Edits to a Minibinder Against Citrus Vacuolar Proton Pump Subunit H

The target was vacuolar proton pump subunit H from Citrus, with the sequence: MHKDPLFWRDNITNFEENDFQILRVLLTILDTSSDPRALAVACFDLSQFIQYHPAGRVIVTDLKAKERVMKLMNHENTEVTKSALLCIQRLFLGAKYTSFLQA

The starting design was a 90-residue minibinder: SEEIIDAFARFVKVVVKKIEDPEVVREIREAYRRALRKIENVSDDEEIKMIIINTGINIVLLILENMGDDKEVRRVAGEALMELIDLLEQ

This is the structural model for those sequences.
């Protein structure tokens, strides 16, 4: 839903409010929604939070997002599966991933 | 360790077995060989796991891009990747 990179940069601090309530809503969508678009957007929003928050990968990992996103890697909808894979890639690899690819 | 690398090899074998397109098989095997070369220069098991997970993710993304309409290949690849990640995360 929040596809504008400037939105994420300008609003990242708001996501810290109320013990990361907005992120917990995204995780609830991943757990409960049957709408492929909602699932893909939730994965995208999580991946954007990871990118723009200095501790984003750690925070999202602590909220147990990996397990929820991993369940979507086998989804029949291609956009859901692709969004889930890219989110998992960012969760596991972060900045260190780039150095592992240089050979 | 050897168990980690064996799991990676098994993942690649399971996925490749389902694919008839020789260009896709070739690209997957090349990605596997590149990952093994990177692993040769790494002694830290956590870094080895990250190389393997990233390579597995990229292999499934390649399958979605080139064989997205093949539901059986997608299902097998996705399940194999989930099992690989689960094993490496233990």
């Amino acid at each position: 839903m929040h596809k504008d990179p400037l939105f994420w940069r300008d609003n990242i601090t708001n996501f810290e409010e109320n013990d990361f309530q907005i992120l917990r809503v995204l995780l609830t969508i991943l757990d409960t929604s049957s709408d492929p678009r909602a699932l893909a957007v939730a994965c995208f929003d999580l991946s954007q939070f990871i990118q723009y928050h200095p501790a984003g990968r750690v925070i999202v990992t602590d909220l147990k997002a990996k397990e929820r996103v991993m369940k979507l890697m086998n989804h029949e909808n291609t956009e859901v599966t692709k969004s889930a894979l890219l989110c998992i890639q960012r969760l596991f690899l972060g900045a260190k991933y780039t150095s592992f690819l240089q050979a | 360790s050897e168990e980690i690398i064996d799991a990676f090899a098994r993942f690649v074998k399971v996925v490749v077995k389902k694919i008839e397109d020789p260009e896709v098989v070739r690209e997957i095997r090349e990605a596997y060989r590149r990952a093994l070369r990177k692993i040769e220069n790494v002694s830290d098991d956590e870094e080895i796991k990250m190389i393997i997970i990233n390579t597995g993710i990229n292999i499934v993304l390649l399958i979605l891009e080139n064989m997205g309409d093949d539901k059986e290949v997608r299902r097998v690849a996705g399940e194999a990747l989930m099992e690989l990640i689960d094993l490496l995360e233990q």

All structures and binding outcomes described here were predicted by computation, and none was measured in an assay.

The first candidate carried K38->R in the binder's second helix, and predicted affinity was unchanged. Arginine lay against target A103 just as lysine had, keeping both charge and contact. The starting design remained the running best.

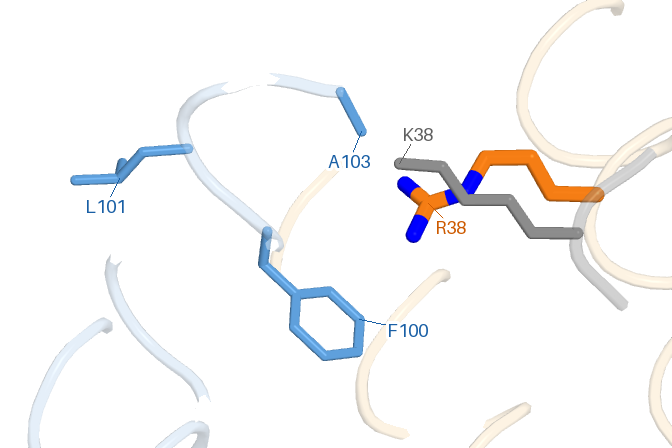
K38->R near target F100, L101 and A103, with the old side chain gray, the new one orange and target residues blue. The close-ups each come from a single predicted structure, whose polar contacts are dashed; the text goes by what most predictions agree on, which may be fewer bonds.

Next came E47->Y + G78->Q, which left the modelled hold neither tighter nor looser. In helix 3, Y47 added target Y97 to the existing F100 contact. In helix 4, Q78 hydrogen-bonded to target T81 and the backbone of M73 and H75, which glycine had scarcely approached. Binder R74, however, lost its own bond to H75, perhaps offsetting these gains. Neither edit was kept.

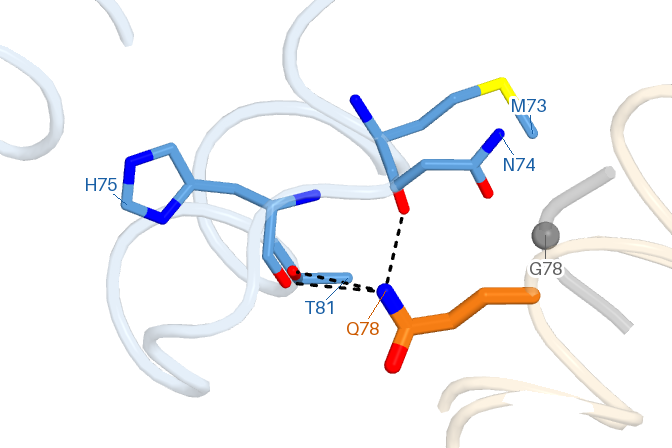
G78->Q beside target M73, N74, H75 and T81.

The M50->E + D86->R variant was predicted to be the stronger binder and became the running best. E50 gave up methionine's contact with target F100, stayed against L93 and formed a salt bridge with K96. R86 paired with target E67, which aspartate's charge would not suit, and rested against M70. Binder K71 also gained a bridge to target E76. Better charge matching probably helped, though neither edit was tested alone.

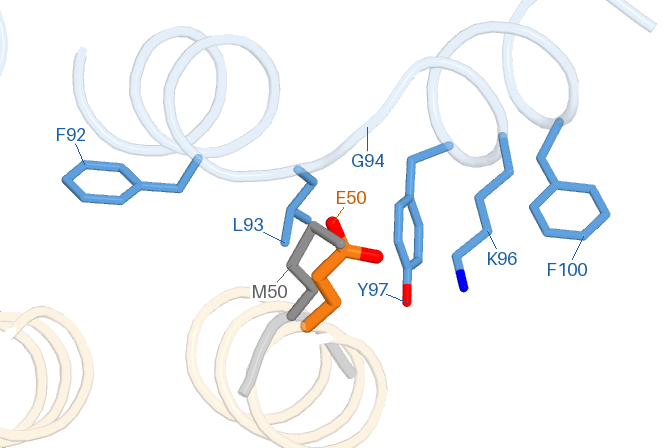
M50->E among target L93, K96, Y97 and F100.

Within the binder, V14->A + M82->R decreased the computed affinity and was discarded. Position 14, in helix 1, had no lasting target contact with either residue. R82, in helix 4, kept methionine's contacts with target M70 and M73 but lost target K71, and the binder's bridge to target E76 disappeared.

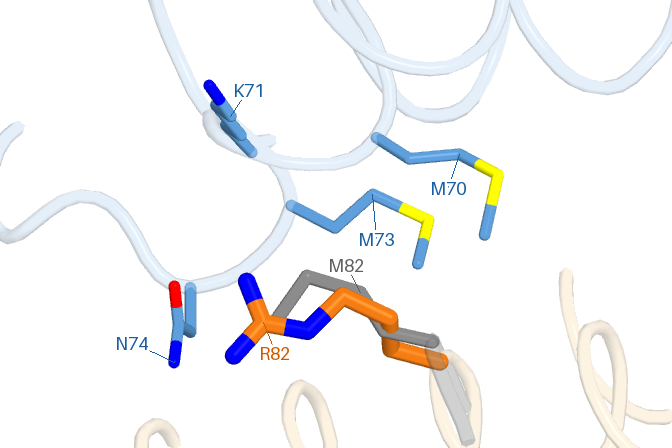
M82->R near target M70, K71, M73 and N74.

With M82->R alone, the predicted grip loosened, and the running best stood. Arginine hydrogen-bonded to target N74, yet the same contacts were lost as before. The edit at position 14 was therefore not needed for the decline.

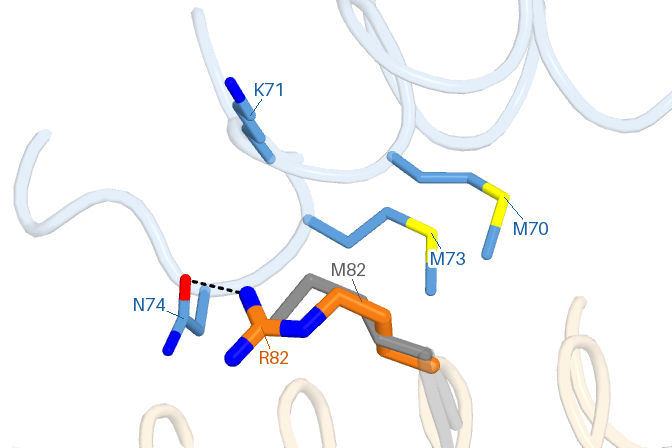
M82->R and target M70, K71, M73 and N74.

Placed in the running best, E79->Q + I85->S appeared highly unfavorable to predicted binding and was rejected. Both sites lay in helix 4, where E79 had only grazed target N74 but I85 had nestled against M70, M73 and F92. No reliable bound arrangement emerged, so the new contacts could not be read. Putting a small polar serine on that hydrophobic patch was the likelier cause.

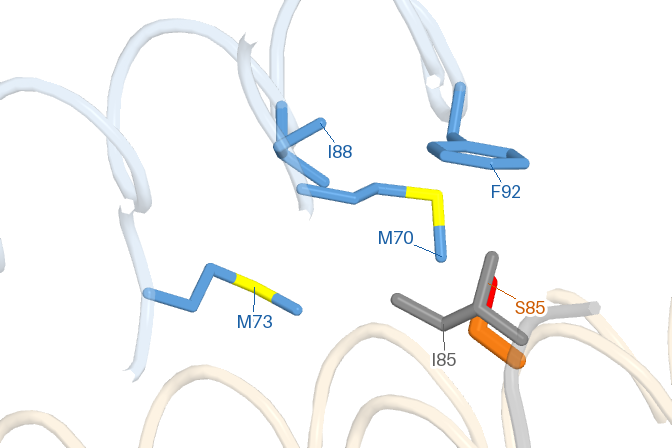
I85->S with target M70, M73, I88 and F92.

Once E2->R + M82->R was in the sequence, expected affinity was about the same, and the pair was not retained. Position 2 stayed clear of the target. This time R82 bonded to both target N74 and the backbone of target K71, and the E76 bridge survived, although binder R74 lost contacts with H75 and T78. The surviving bridge may explain why arginine cost less here, but the contacts did not reveal a role for R2.

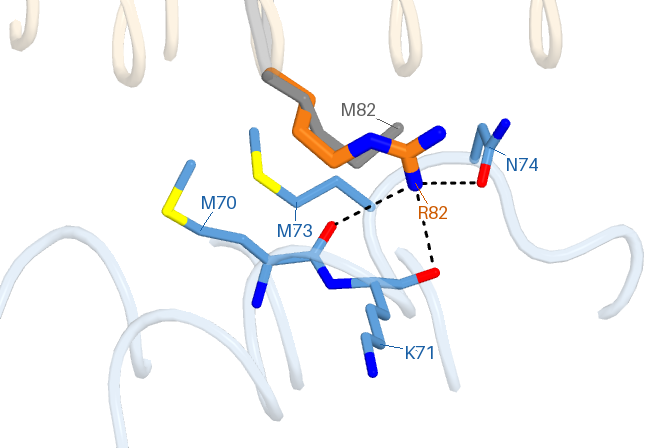
M82->R alongside target M70, K71, M73 and N74.

The following candidate, I85->V + E89->T, had a looser modelled hold and was dropped. The shorter V85 still met target M70 and F92 but no longer reached M73. T89, further along helix 4, stayed against F92 without glutamate's salt bridge to target K66, and the E76 bridge also went. Thinner hydrophobic coverage plausibly contributed.

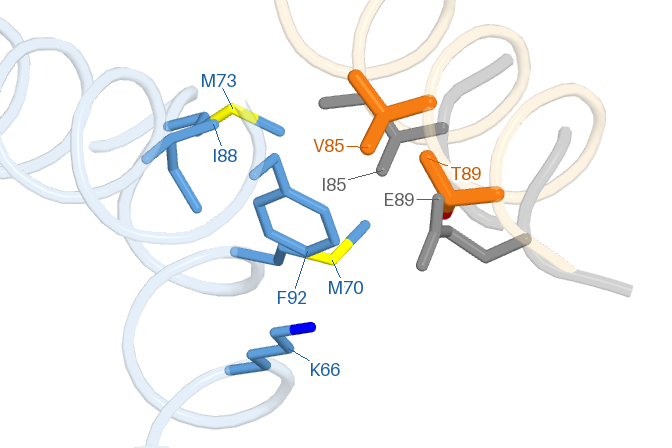
I85->V + E89->T near target K66, M70, M73 and F92.

Built from the same running best, R86->F + E89->S was predicted to be a much weaker binder and was set aside. Phenylalanine found no stable partner where arginine had engaged target E67 and M70. Serine lost the K66 bridge and hardly reached F92. With the E76 bridge gone too, helix 4 seemed to have lost both charge pairing and nonpolar contact.

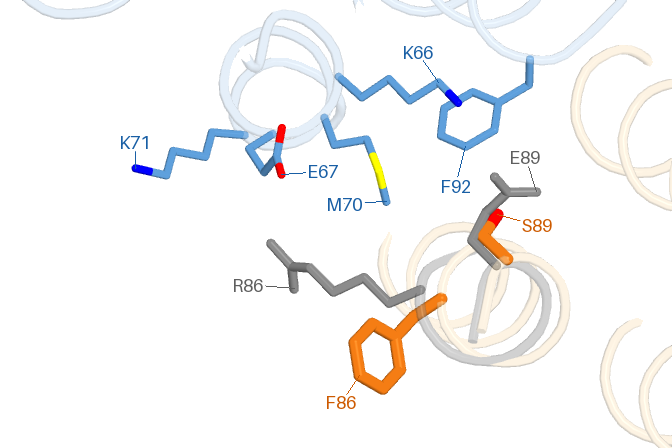
R86->F + E89->S near target K66, E67, M70 and F92.

The edits L64->T + E89->V increased the computed affinity, giving a new running best. In helix 3, leucine had touched target T81, whereas the smaller, polar threonine met T78, T81 and K82. Binder R74 moved a hydrogen bond from T78 to T81. V89 gave up the K66 bridge but kept a nonpolar surface against F92, so that bridge was evidently dispensable in this combination.

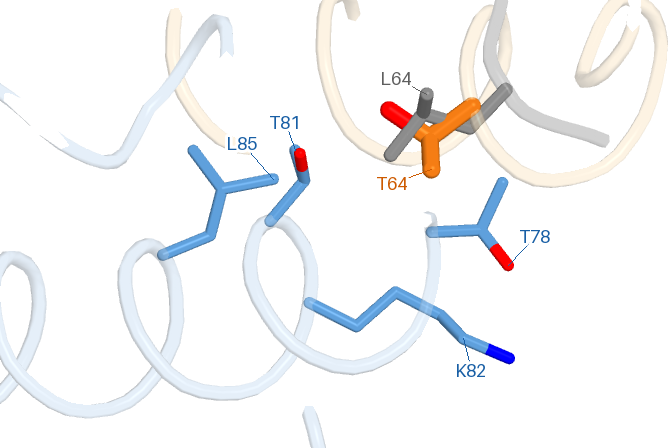
L64->T beside target T78, T81, K82 and L85.

With I57->V, the predicted grip loosened, so isoleucine stayed. This helix 3 residue had spanned target L85, I88 and Q89, and valine, one carbon shorter, lost I88. Binder I53 gained a contact with target F92, apparently without making up the loss.

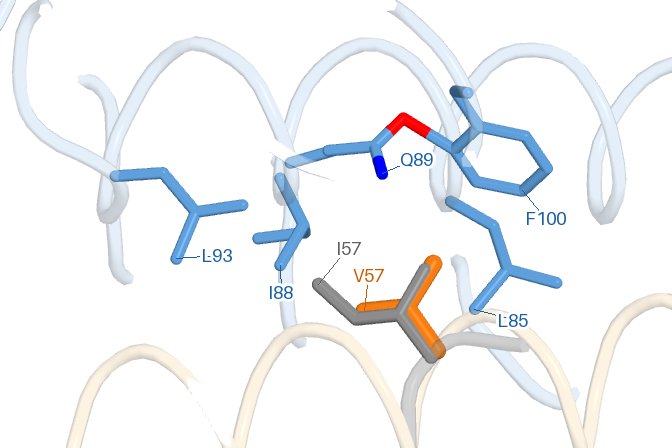
I57->V facing target L85, I88 and Q89.

In the model, T64->L + V73->A seemed inconsequential for binding and was not carried forward. Leucine touched target T81 and K82 but not T78, while position 73 in helix 4 remained off the interface. The E76 bridge and binder R74's bonds to target H75 and T81 vanished, and the contacts did not explain why this cost so little.

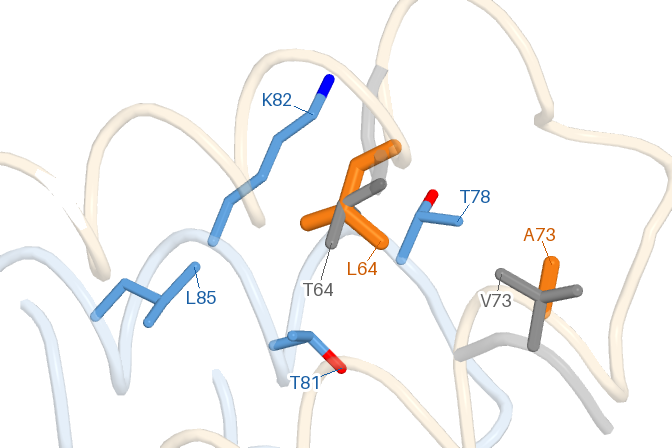
T64->L + V73->A, with target T78, T81, K82 and L85.

Once R74->M + V89->P was introduced, predicted affinity was far lower, and the running best stood. Arginine had hydrogen-bonded to target T81 and the loop backbone at H75 and E76. Methionine's side chain could not donate such bonds and merely touched target N74. Proline lost F92 and may have distorted the end of helix 4. Either edit could have done the damage.

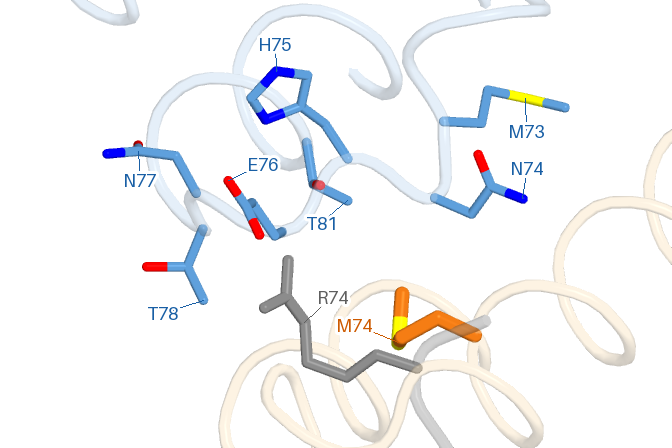
R74->M beside target N74, H75, E76, T78 and T81.

The helix 4 pair K71->R + R75->S left the computed hold essentially as it was and was not adopted. R71 preserved lysine's salt bridge to target E76, suggesting that either positive residue served. Position 75 only brushed target N74, before and after.

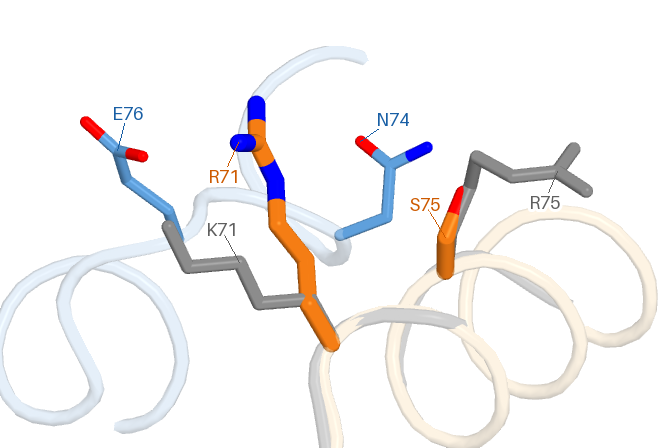
K71->R + R75->S near target N74 and E76.

The N54->E + M82->Y variant was predicted to be neither stronger nor weaker, and the running best was unchanged. In helix 3, E54 stayed against target L93 and Y97 but lost asparagine's hydrogen bond to Q89. Y82 kept target M70, left M73 and hydrogen-bonded to E67. The bridges from binder E47 to target K96 and from binder R86 to E67 were lost.

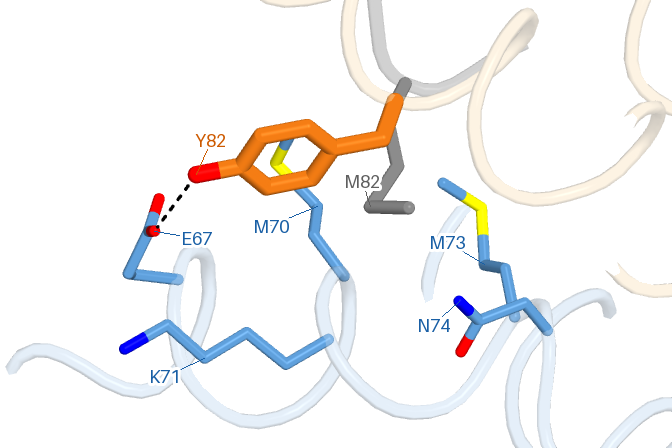
M82->Y among target E67, M70, K71 and M73.

Introducing R75->Q + V89->L decreased the expected affinity, and both edits were discarded. Q75 gained a hydrogen bond to target N74, and L89 met F92 as valine had, while binder L61 lost target F100. These modest shifts did not clearly account for the decline.

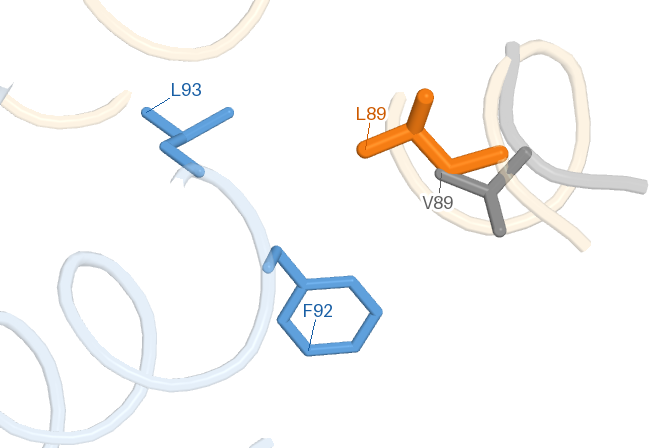
V89->L next to target F92 and L93.

With M82->Y alone, the predicted grip tightened, and this candidate became the running best. Tyrosine again laid its ring against target M70 and hydrogen-bonded to E67, which lost its bridge to binder R86. Binder E79 also settled against target N74. Comparison with the earlier pair implied that N54->E had cancelled the benefit, perhaps by removing the Q89 bond or adding negative charge near binder E47 and E50.

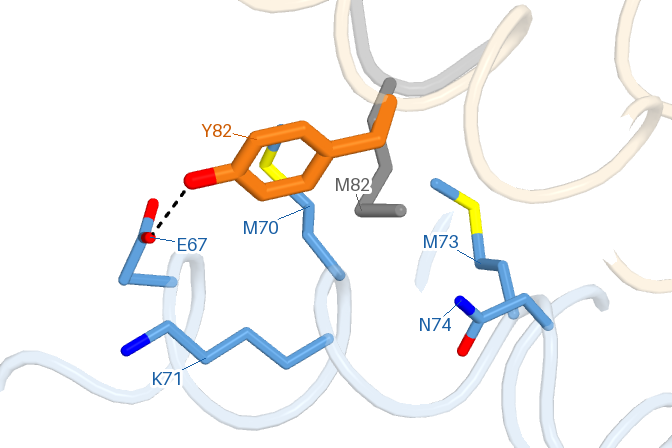
M82->Y with target E67, M70, M73 and N74.

Placed in this running best, T64->L proved strongly unfavorable to modelled binding and was rejected. Leucine exchanged target T78 for K82, while the E76 bridge, E79's contact with N74 and Y82's packing against E67 were lost. The bulkier residue may have shifted helix 4. Since it had been tolerated alongside A73 and M82, its cost appeared to depend on the surrounding sequence.

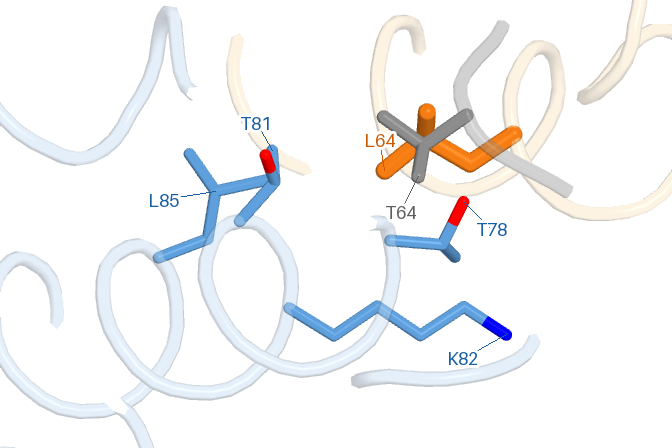
T64->L near target T78, T81, K82 and L85.

The best design overall carried M50->E + L64->T + M82->Y + D86->R + E89->V and was predicted to bind far better than the start, with a confidently modelled interface. Its sequence was: SEEIIDAFARFVKVVVKKIEDPEVVREIREAYRRALRKIENVSDDEEIKEIIINTGINIVLLITENMGDDKEVRRVAGEALYELIRLLVQ

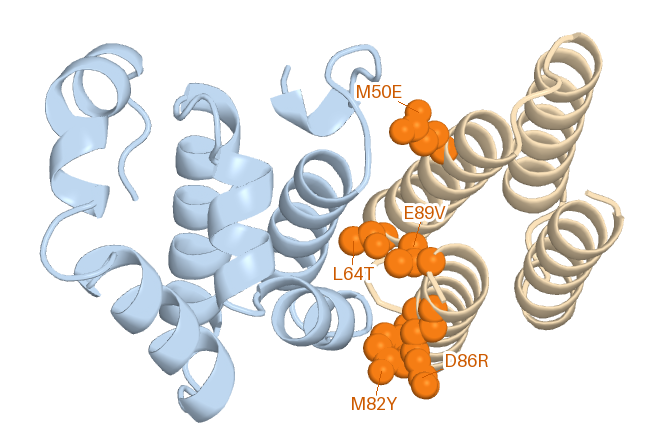
The final complex, with the target pale blue, the binder pale orange and side chains differing from the start as orange spheres.

For this target, the predictions favored a hydrophobic center on binder helices 3 and 4, with isoleucine at 57 against target L85 and I88, and isoleucine at 85 against M70, M73 and F92. Around it they favored tyrosine at 82 for target E67 and M70, threonine at 64 near T78 and T81, and asparagine at 54 for Q89. Arginine at 74 anchored the target's H75 and E76 loop, and a positive residue at 71 paired with E76. Glutamate at 50, arginine at 86 and valine at 89 were favored only as parts of pairs. The predictions argued against shortening 57, arginine at 82 and, with Y82 present, leucine at 64. Candidates that shortened 85, removed R74 or R86, or placed serine or proline at 89 also fared worse, though each carried a second edit.